User: The target is a GIY-YIG domain-containing protein from Scleractinia.

Target sequence: MVSNICTRLLKKEWRLYELDRVPHLEGIYIIGITGRDKSDSYEETNVLYVGRTNDVHRRLGEHTRQNLKIDEFVKNQFEKNKGRDLRVKWIEEKNDDHTEKEYIDCIAKKLGYSPEYNIRR

Starting nanobody, numbered sequentially along the chain: QVQLVETGGGLVQPGGSLRLSCTASGFNASLFPMTWYRQAPGKQRELVAVIGPLGLYTNYTDSVRGRFTISRDNTKNMVYLQMNSLKPEDTAVYYCNVKGGSSWGQGTQVTVSS

Backbone model:
């Protein structure tokens, strides 16, 4: 059972989507969006997308310029508000440890919903 | 500020149907999963159903699976709960919210009784 493989990733602090602060490493990352309301202390970040890559820096850069559904969302956020509501976090992990699907399933179990930008429909 | 307004409750006989509506304002609800909860007298609030922001993911608590359907219309900033085959144990005040939201609406009363 792989229900705990995503704990280290989920415990990471969310960072702003700032490419110059993202390292070149192999691993798993998540993209999220935060709610902002001046009159409400709602601080939850919604997990939108889980990715596995040999270079997190490069892949997050690609999300700002390519044409997946998540990429269109990311580009729209940069156009609207310079990406200030976007969040990212990551861990280093070699590609042969766990699959992207195993991470998606783990995250969905812990959060109570699946990251919808990973749903292939 | 975050505001949740629930409507559509009422008194219905066992086996009947109701459709609940939720309007959320003060944040961009279309970016977040939305959840229906319910609270019966003397009980803690429990999760009923969840829907993802794109409407692709849904899930339900076991006691309502197959009878309730959650849906959303992001063009109207609305979330719905279609409740079929209602039972007396479904009697509760129903609320919508996001996970971690600190603001609650007044809810809408559903009473299933002969």
């Amino acid at each position: 059972m792989v229900s705990n493989i995503c704990t280290r990733l989920l415990k990471k602090e969310w960072r702003l989507y700032e490419l110059d602060r993202v390292p070149h490493l192999e691993g798993i990352y998540i993209i999220g969006i935060t709610g902002r309301d001046k009159s409400d202390s709602y601080e939850e970040t919604n997990v939108l997308y889980v990715g596995r890559t040999n270079d997190v820096h490069r892949r997050l850069g690609e999300h700002t310029r390519q044409n997946l559904k998540i990429d269109e969302f990311v580009k729209n956020q940069f156009e609207k508000n310079k990406g200030r509501d976007l969040r990212v976090k990551w861990i280093e992990e070699k590609n042969d440890d766990h699959t992207e699907k195993e991470y998606i399933d783990c995250i969905a179990k812990k959060l109570g919903y699946s990251p919808e930008y990973n749903i292939r429909r | 500020q975050v505001q949740l307004v629930e409507t559509g409750g009422g008194l219905v006989q066992p086996g009947g149907s109701l459709r609940l509506s939720c309007t959320a304002s003060g944040f961009n609800a279309s970016l977040f999963p939305m959840t229906w909860y319910r609270q019966a007298p003397g009980k803690q609030r429990e999760l009923v159903a969840v829907i993802g922001p794109l409407g692709l993911y849904t899930n339900y608590t076991d006691s309502v699976r197959g009878r309730f359907t959650i849906s959303r219309d992001n063009t109207k900033n609305m979330v719905y709960l279609q409740m079929n085959s209602l039972k007396p144990e479904d009697t509760a005040v129903y609320y919508c919210n996001v996970k971690g939201g600190s603001s609650w609406g007044q809810g809408t009363q559903v009473t299933v009784s002969s």

Expert: All structures and binding outcomes discussed here are computed rather than measured.

User: The first trial is G55A, in the binder's CDR2. What does it do?

Expert: G55 makes a backbone hydrogen bond to target E116. The replacement is predicted to be beneficial, so this design becomes the parent, the one that later trials build on. A55 keeps the same bond and adds no contact. Alanine may help by making the loop less flexible.

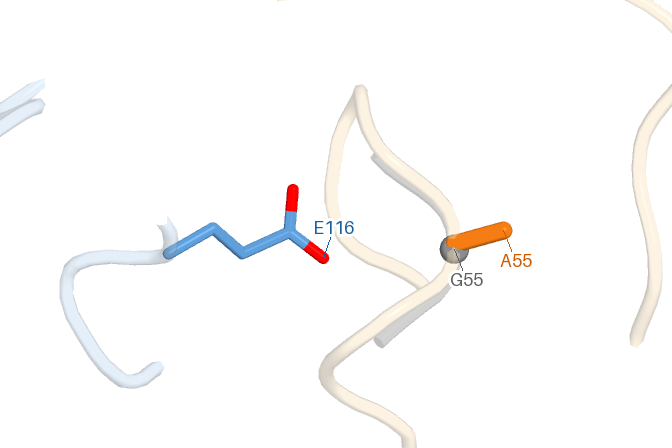
G55A beside target E116, with the old side chain in gray, the new one in orange and target residues in blue. Here and below, any dashes link polar atoms that lie close in one sampled model; only those that persist from model to model count as bonds in the text.

User: What about F27L+G52L?

Expert: F27 in CDR1 grazes target D37 and Y42, and G52 in CDR2 grazes target E116. The pair is computed to be strongly unfavorable and is dropped. The variant cannot be placed reliably on the target, so its contacts are unknown. Leucine may crowd the space at position 52, but either replacement could be responsible.

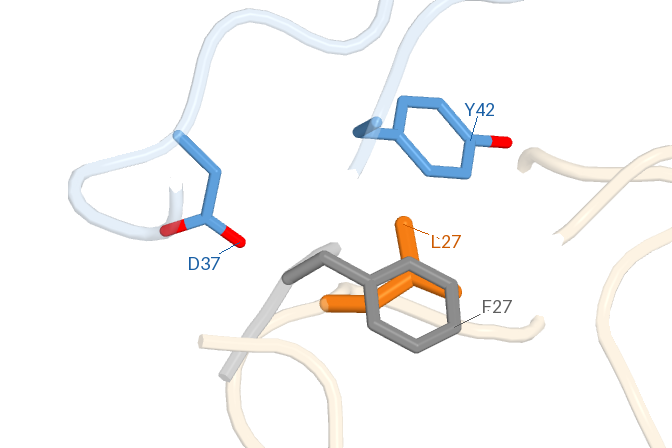
F27L overlaid on the parent's pose, with target D37 and Y42.

User: How does L54F+Y57F fare?

Expert: Both CDR2 residues hydrogen-bond to target E116 through their backbones. L54 also rests against target E116 and Y117, and Y57 against Y113, S114 and E116. This trial is predicted to be deleterious, and the parent stays. The backbone bonds survive, but F57 stops packing against E116, and binder F32 and V98 lose target Y42. That lost packing may explain the result, though neither replacement is tested alone.

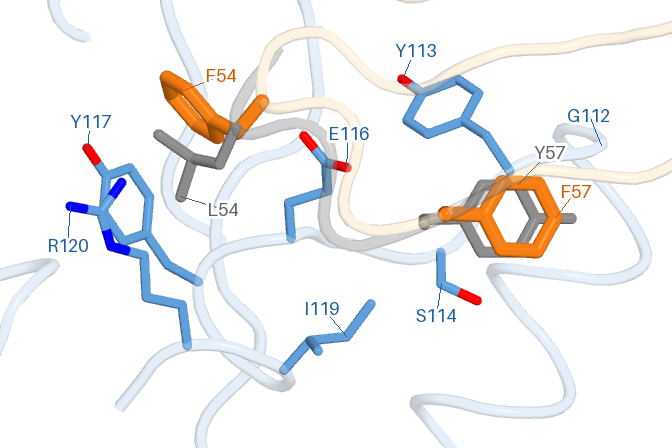
L54F+Y57F with target Y113, S114, E116, Y117 and their neighbors.

User: And A29N+G101S?

Expert: Neither A29 in CDR1 nor G101 in CDR3 touches the target consistently. The combination is computed to be favorable, and both replacements enter the parent. S101 now lies against target Y42, while binder F32 gives up its contact there, and N29 makes no lasting contact. The new CDR3 contact could account for the gain, but so could an effect of N29 on loop shape.

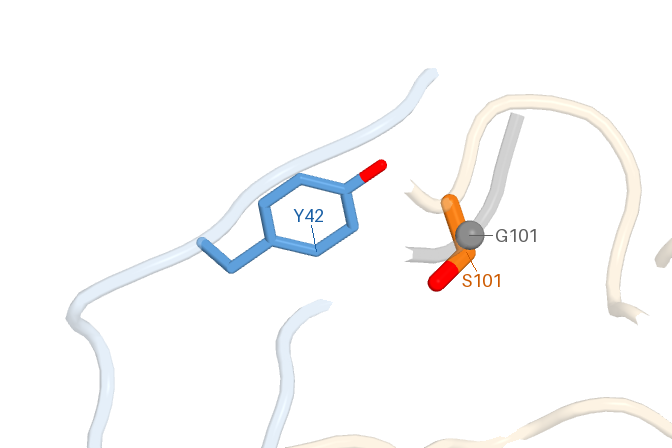
G101S with target Y42.

User: What happens with L54V+S101G?

Expert: L54 has its backbone bond to target E116 and packs against E116 and Y117, while S101 meets target Y42. Together the replacements are predicted to be strongly deleterious and are discarded. No dependable binding arrangement emerges. Since earlier designs tolerate G101, suspicion falls on valine, which is shorter than leucine and branches nearer the backbone, but its effect is not isolated.

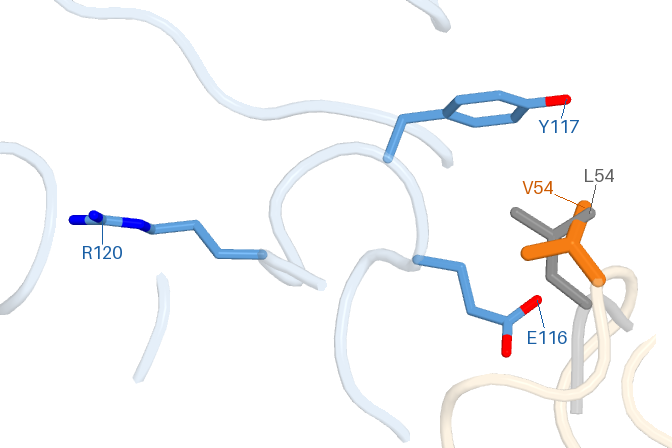
L54V with target E116, Y117 and R120.

User: What does L56F+Y57L do?

Expert: In CDR2, L56 contacts target E116, I119 and R120, and Y57 covers target Y113, S114 and E116. Both make backbone bonds to E116. The change is computed to be highly unfavorable, so the parent stands. The model finds no convincing placement for this variant. Leucine may be a poor substitute for the flat ring at position 57, although F56 could contribute.

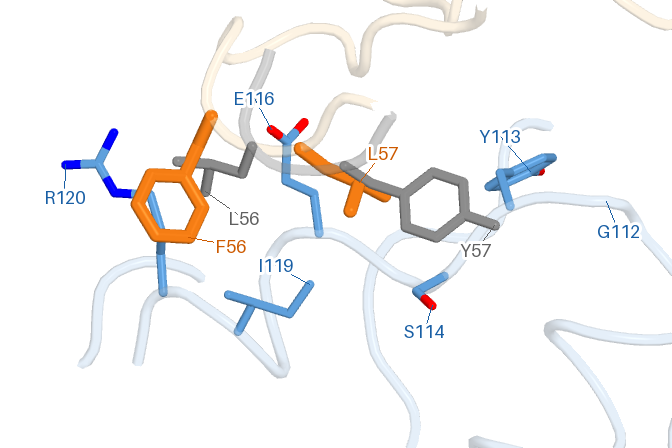
L56F+Y57L with target G112, Y113, S114, E116, I119 and R120.

User: How about F27N alone?

Expert: In the current parent, F27 sits against target G35. Asparagine here is predicted to be deleterious and is not kept. N27 only brushes target R36. Glycine leaves the target's strand backbone exposed, and a broad ring probably covers it better than a small polar amide does.

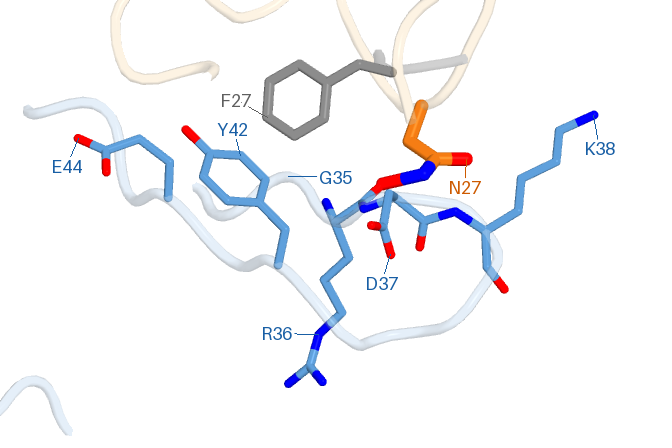
F27N with target G35, R36, D37, Y42 and nearby residues.

User: And G52P?

Expert: Binder G52 has only a glancing contact with target E116. The replacement is computed to be unfavorable, so glycine stays. P52 packs against E116 and binder Y57 reaches target I119, but binder P53 and Y57 both lose their packing on E116, and Y57 loses its backbone bond too. Proline seems to reshape the loop at its neighbors' expense.

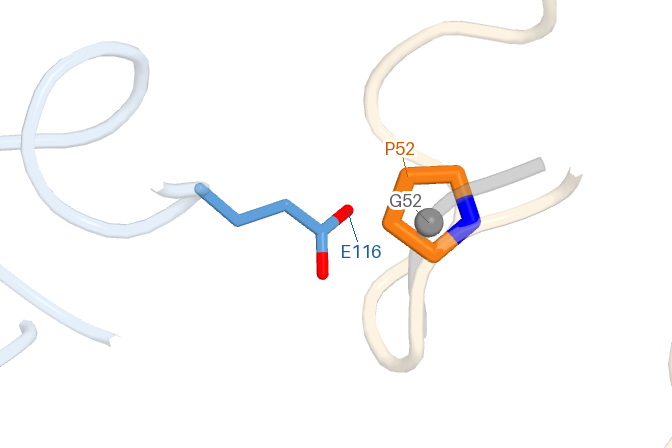
G52P with target E116.

User: What comes of P33I+S102W?

Expert: P33 in CDR1 lies against target N46 and Y113, while S102 in CDR3 has no stable contact. This pair is predicted to be deleterious and is set aside. I33 keeps proline's partners, and W102 finds none. Binder K99 gains target Y113, but binder F32 loses N46. That suggests a shift in CDR1, though this trial cannot separate the two replacements.

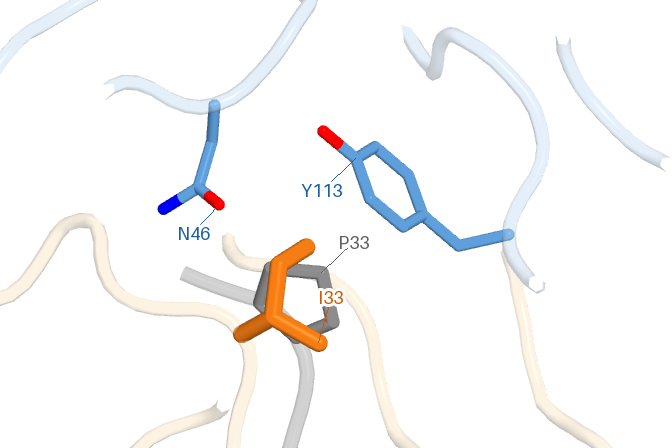
P33I with target N46 and Y113.

User: What about Y57R+S102E?

Expert: Y57 spans target Y113, S114 and E116 and bonds to E116 through its backbone, whereas S102 has no regular partner. The trial is computed to be strongly unfavorable, leaving the parent in place. There is no trustworthy complex to inspect. Arginine might seem a match for acidic E116, but it may not make up for the lost ring, and the new charge at 102 could also hurt.

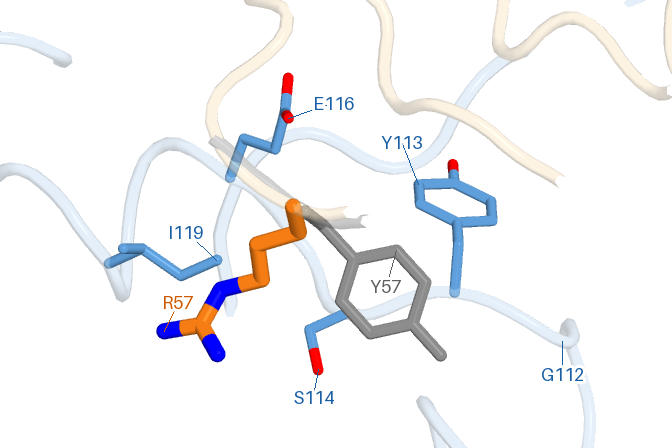
Y57R overlaid on the parent's pose, with target G112, Y113, S114, E116 and I119.

User: How does A55P compare?

Expert: A55 contributes a backbone hydrogen bond to target E116. Proline is predicted to be neutral, and alanine is retained. P55 lacks an amide hydrogen to donate and only skims E116. Its rigidity may offset the lost bond, which would fit alanine's advantage over glycine.

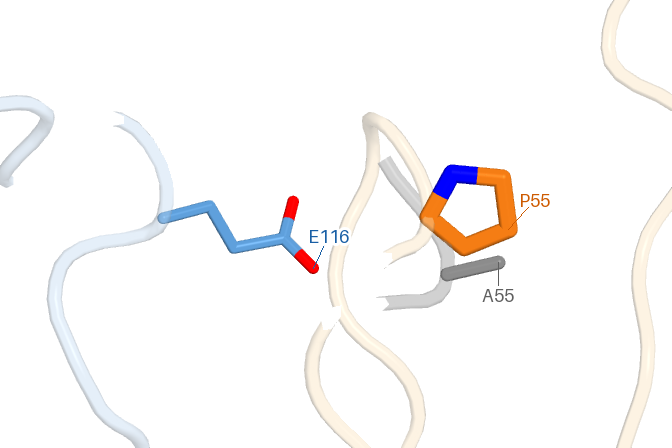
A55P with target E116.

User: What does P33I do by itself?

Expert: P33 again starts against target N46 and Y113. On its own the replacement is computed to be unfavorable, and proline stays. I33 holds both contacts, and as before, binder F32 loses N46 while binder K99 gains Y113. Those shifts therefore do not require S102W. Proline probably sets the CDR1 backbone so that F32 can reach N46.

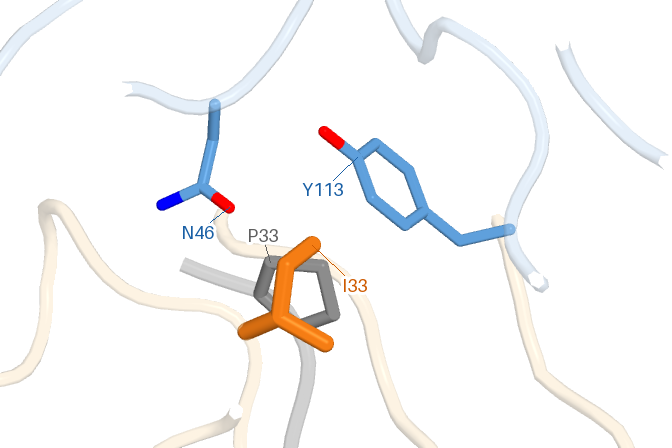
P33I as a single replacement, with target N46 and Y113.

User: And L56A?

Expert: L56 touches target E116, I119 and R120, with a backbone bond to E116. Shortening it is predicted to be neutral, so the parent is unchanged. A56 preserves all of these contacts, suggesting that the backbone and the base of the side chain do most of the work.

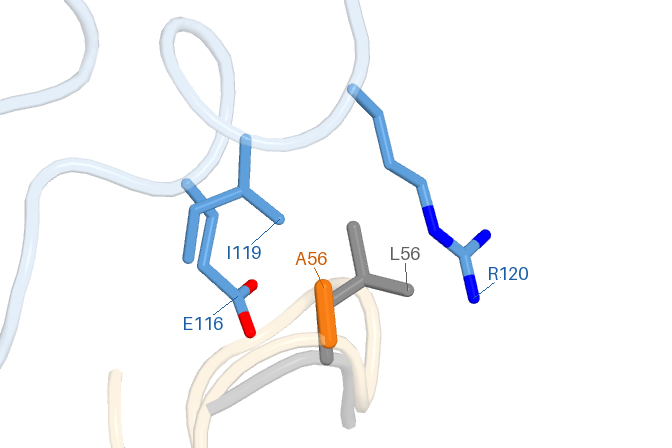
L56A with target E116, I119 and R120.

User: What happens with L56Y+G100R?

Expert: L56 has the contacts just described, and G100 in CDR3 lightly touches target Y42 and E44. The combination is computed to make little difference and is not adopted. Y56 keeps leucine's contacts, R100 packs against E44 and forms a salt bridge with it, and binder Y57 gains target I119. The costs of desolvating the charges and ordering a long arginine may cancel the benefit.

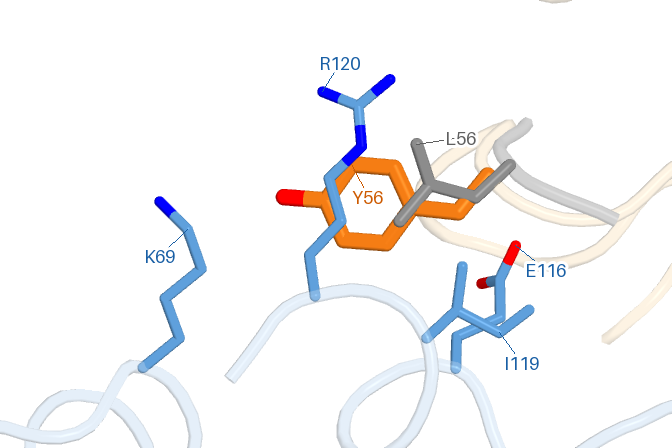
L56Y with target K69, E116, I119 and R120.

User: How does F32E+Y57N turn out?

Expert: F32 in CDR1 lies across target G35, E44, T45 and N46. Y57 covers target Y113, S114 and E116 and has its backbone bond to E116. Replacing both is predicted to be severely deleterious, and the variant is dropped. Its position on the target is too uncertain to assign contacts. Losing two rings probably removes important packing, and E32 may repel target E44, but the blame cannot be divided.

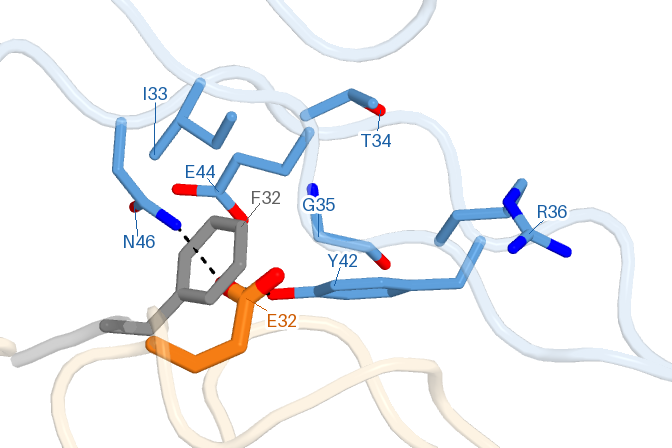
F32E with target G35, Y42, E44, N46 and surrounding residues.

User: What about S101Y?

Expert: Binder S101 rests against target Y42. Tyrosine is predicted to be neutral, so serine remains. Y101 meets the same residue, and binder K99 picks up target Y113. The contact with Y42 apparently gains little from a larger side chain.

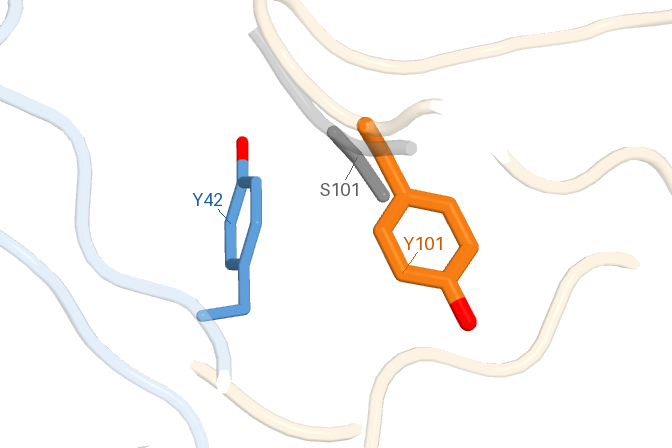
S101Y with target Y42.

User: And P53F?

Expert: P53 in CDR2 packs against target E116. This replacement is computed to be favorable and joins the parent. F53 still contacts E116, extends to target L48 and Y117, and adds a backbone hydrogen bond to E116. Two things probably help: the ring reaches hydrophobic surface, and removing proline frees a backbone NH to act as a donor.

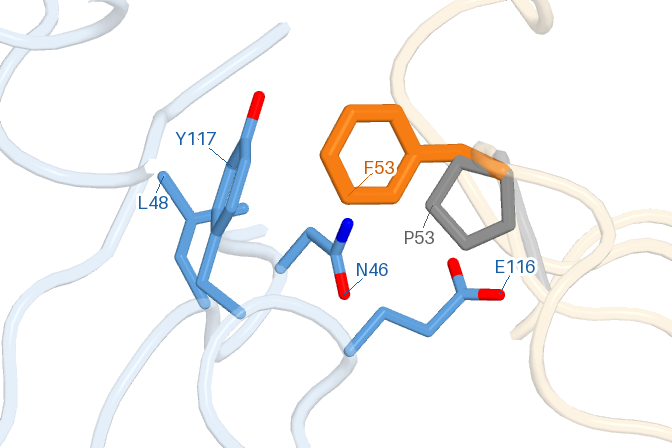
P53F with target N46, L48, E116 and Y117.

User: What does K99R do?

Expert: K99 in CDR3 forms a salt bridge with target E44, packs against E44 and Y113, and makes a backbone bond to target Y42. Arginine is predicted to be neutral, and lysine is kept. R99 retains the bridge and the bond, trading the packing for a hydrogen bond to the backbone of target L111, while binder F32 gains target T34. Either positive side chain seems to serve.

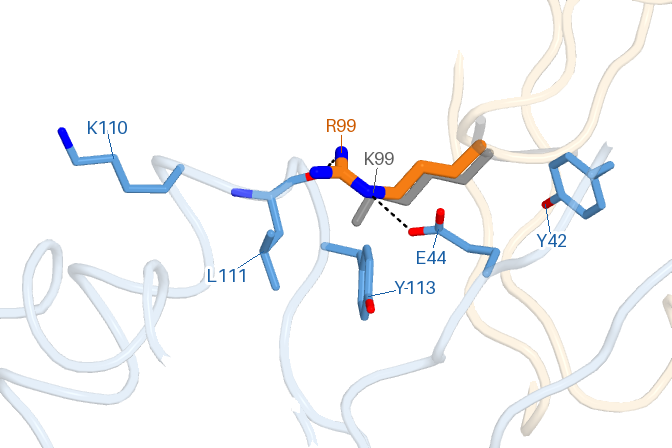
K99R with target Y42, E44, K110, L111 and Y113.

User: Which design is best overall?

Expert: The one carrying A29N+P53F+G55A+G101S. It is computed to be far more favorable than the starting nanobody, and its interface is modelled with confidence.

Final sequence: QVQLVETGGGLVQPGGSLRLSCTASGFNNSLFPMTWYRQAPGKQRELVAVIGFLALYTNYTDSVRGRFTISRDNTKNMVYLQMNSLKPEDTAVYYCNVKGSSSWGQGTQVTVSS

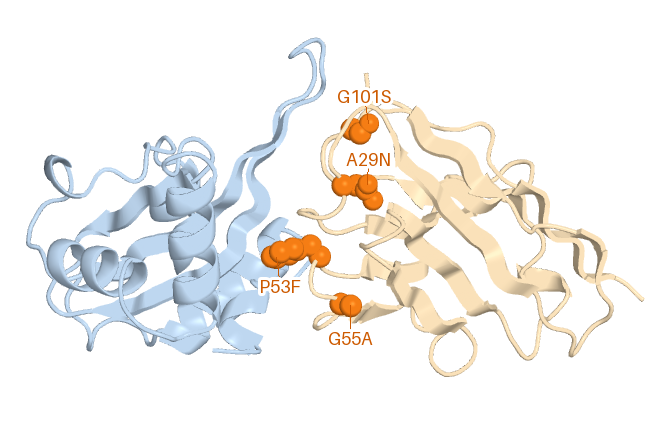
The whole final complex, with the target pale blue, the binder pale orange and side chains that differ from the start as orange spheres.

User: What does this target want from a binder?

Expert: The predictions favor a CDR2 that gathers around target E116, with backbone hydrogen bonds from binder positions 53 through 57. They prefer glycine at 52, phenylalanine at 53 to reach target L48 and Y117, and alanine or proline at 55. Leucine at 54 and tyrosine at 57 look worth keeping, although that evidence comes only from paired replacements. Position 56 accepts both small and large side chains.

In CDR1, they favor aromatic rings at 27 and 32 against the target's strands near G35 and N46, with proline at 33, though F32 is also never replaced alone. In CDR3, they support lysine or arginine at 99 beside target E44, and serine or tyrosine at 101 against target Y42.

The predictions argue against a small polar residue at 27, isoleucine at 33, proline and perhaps other bulk at 52, and combinations that remove the ring at 57. Extra charge at 100 or extra size at 101 shows no computed benefit in these trials.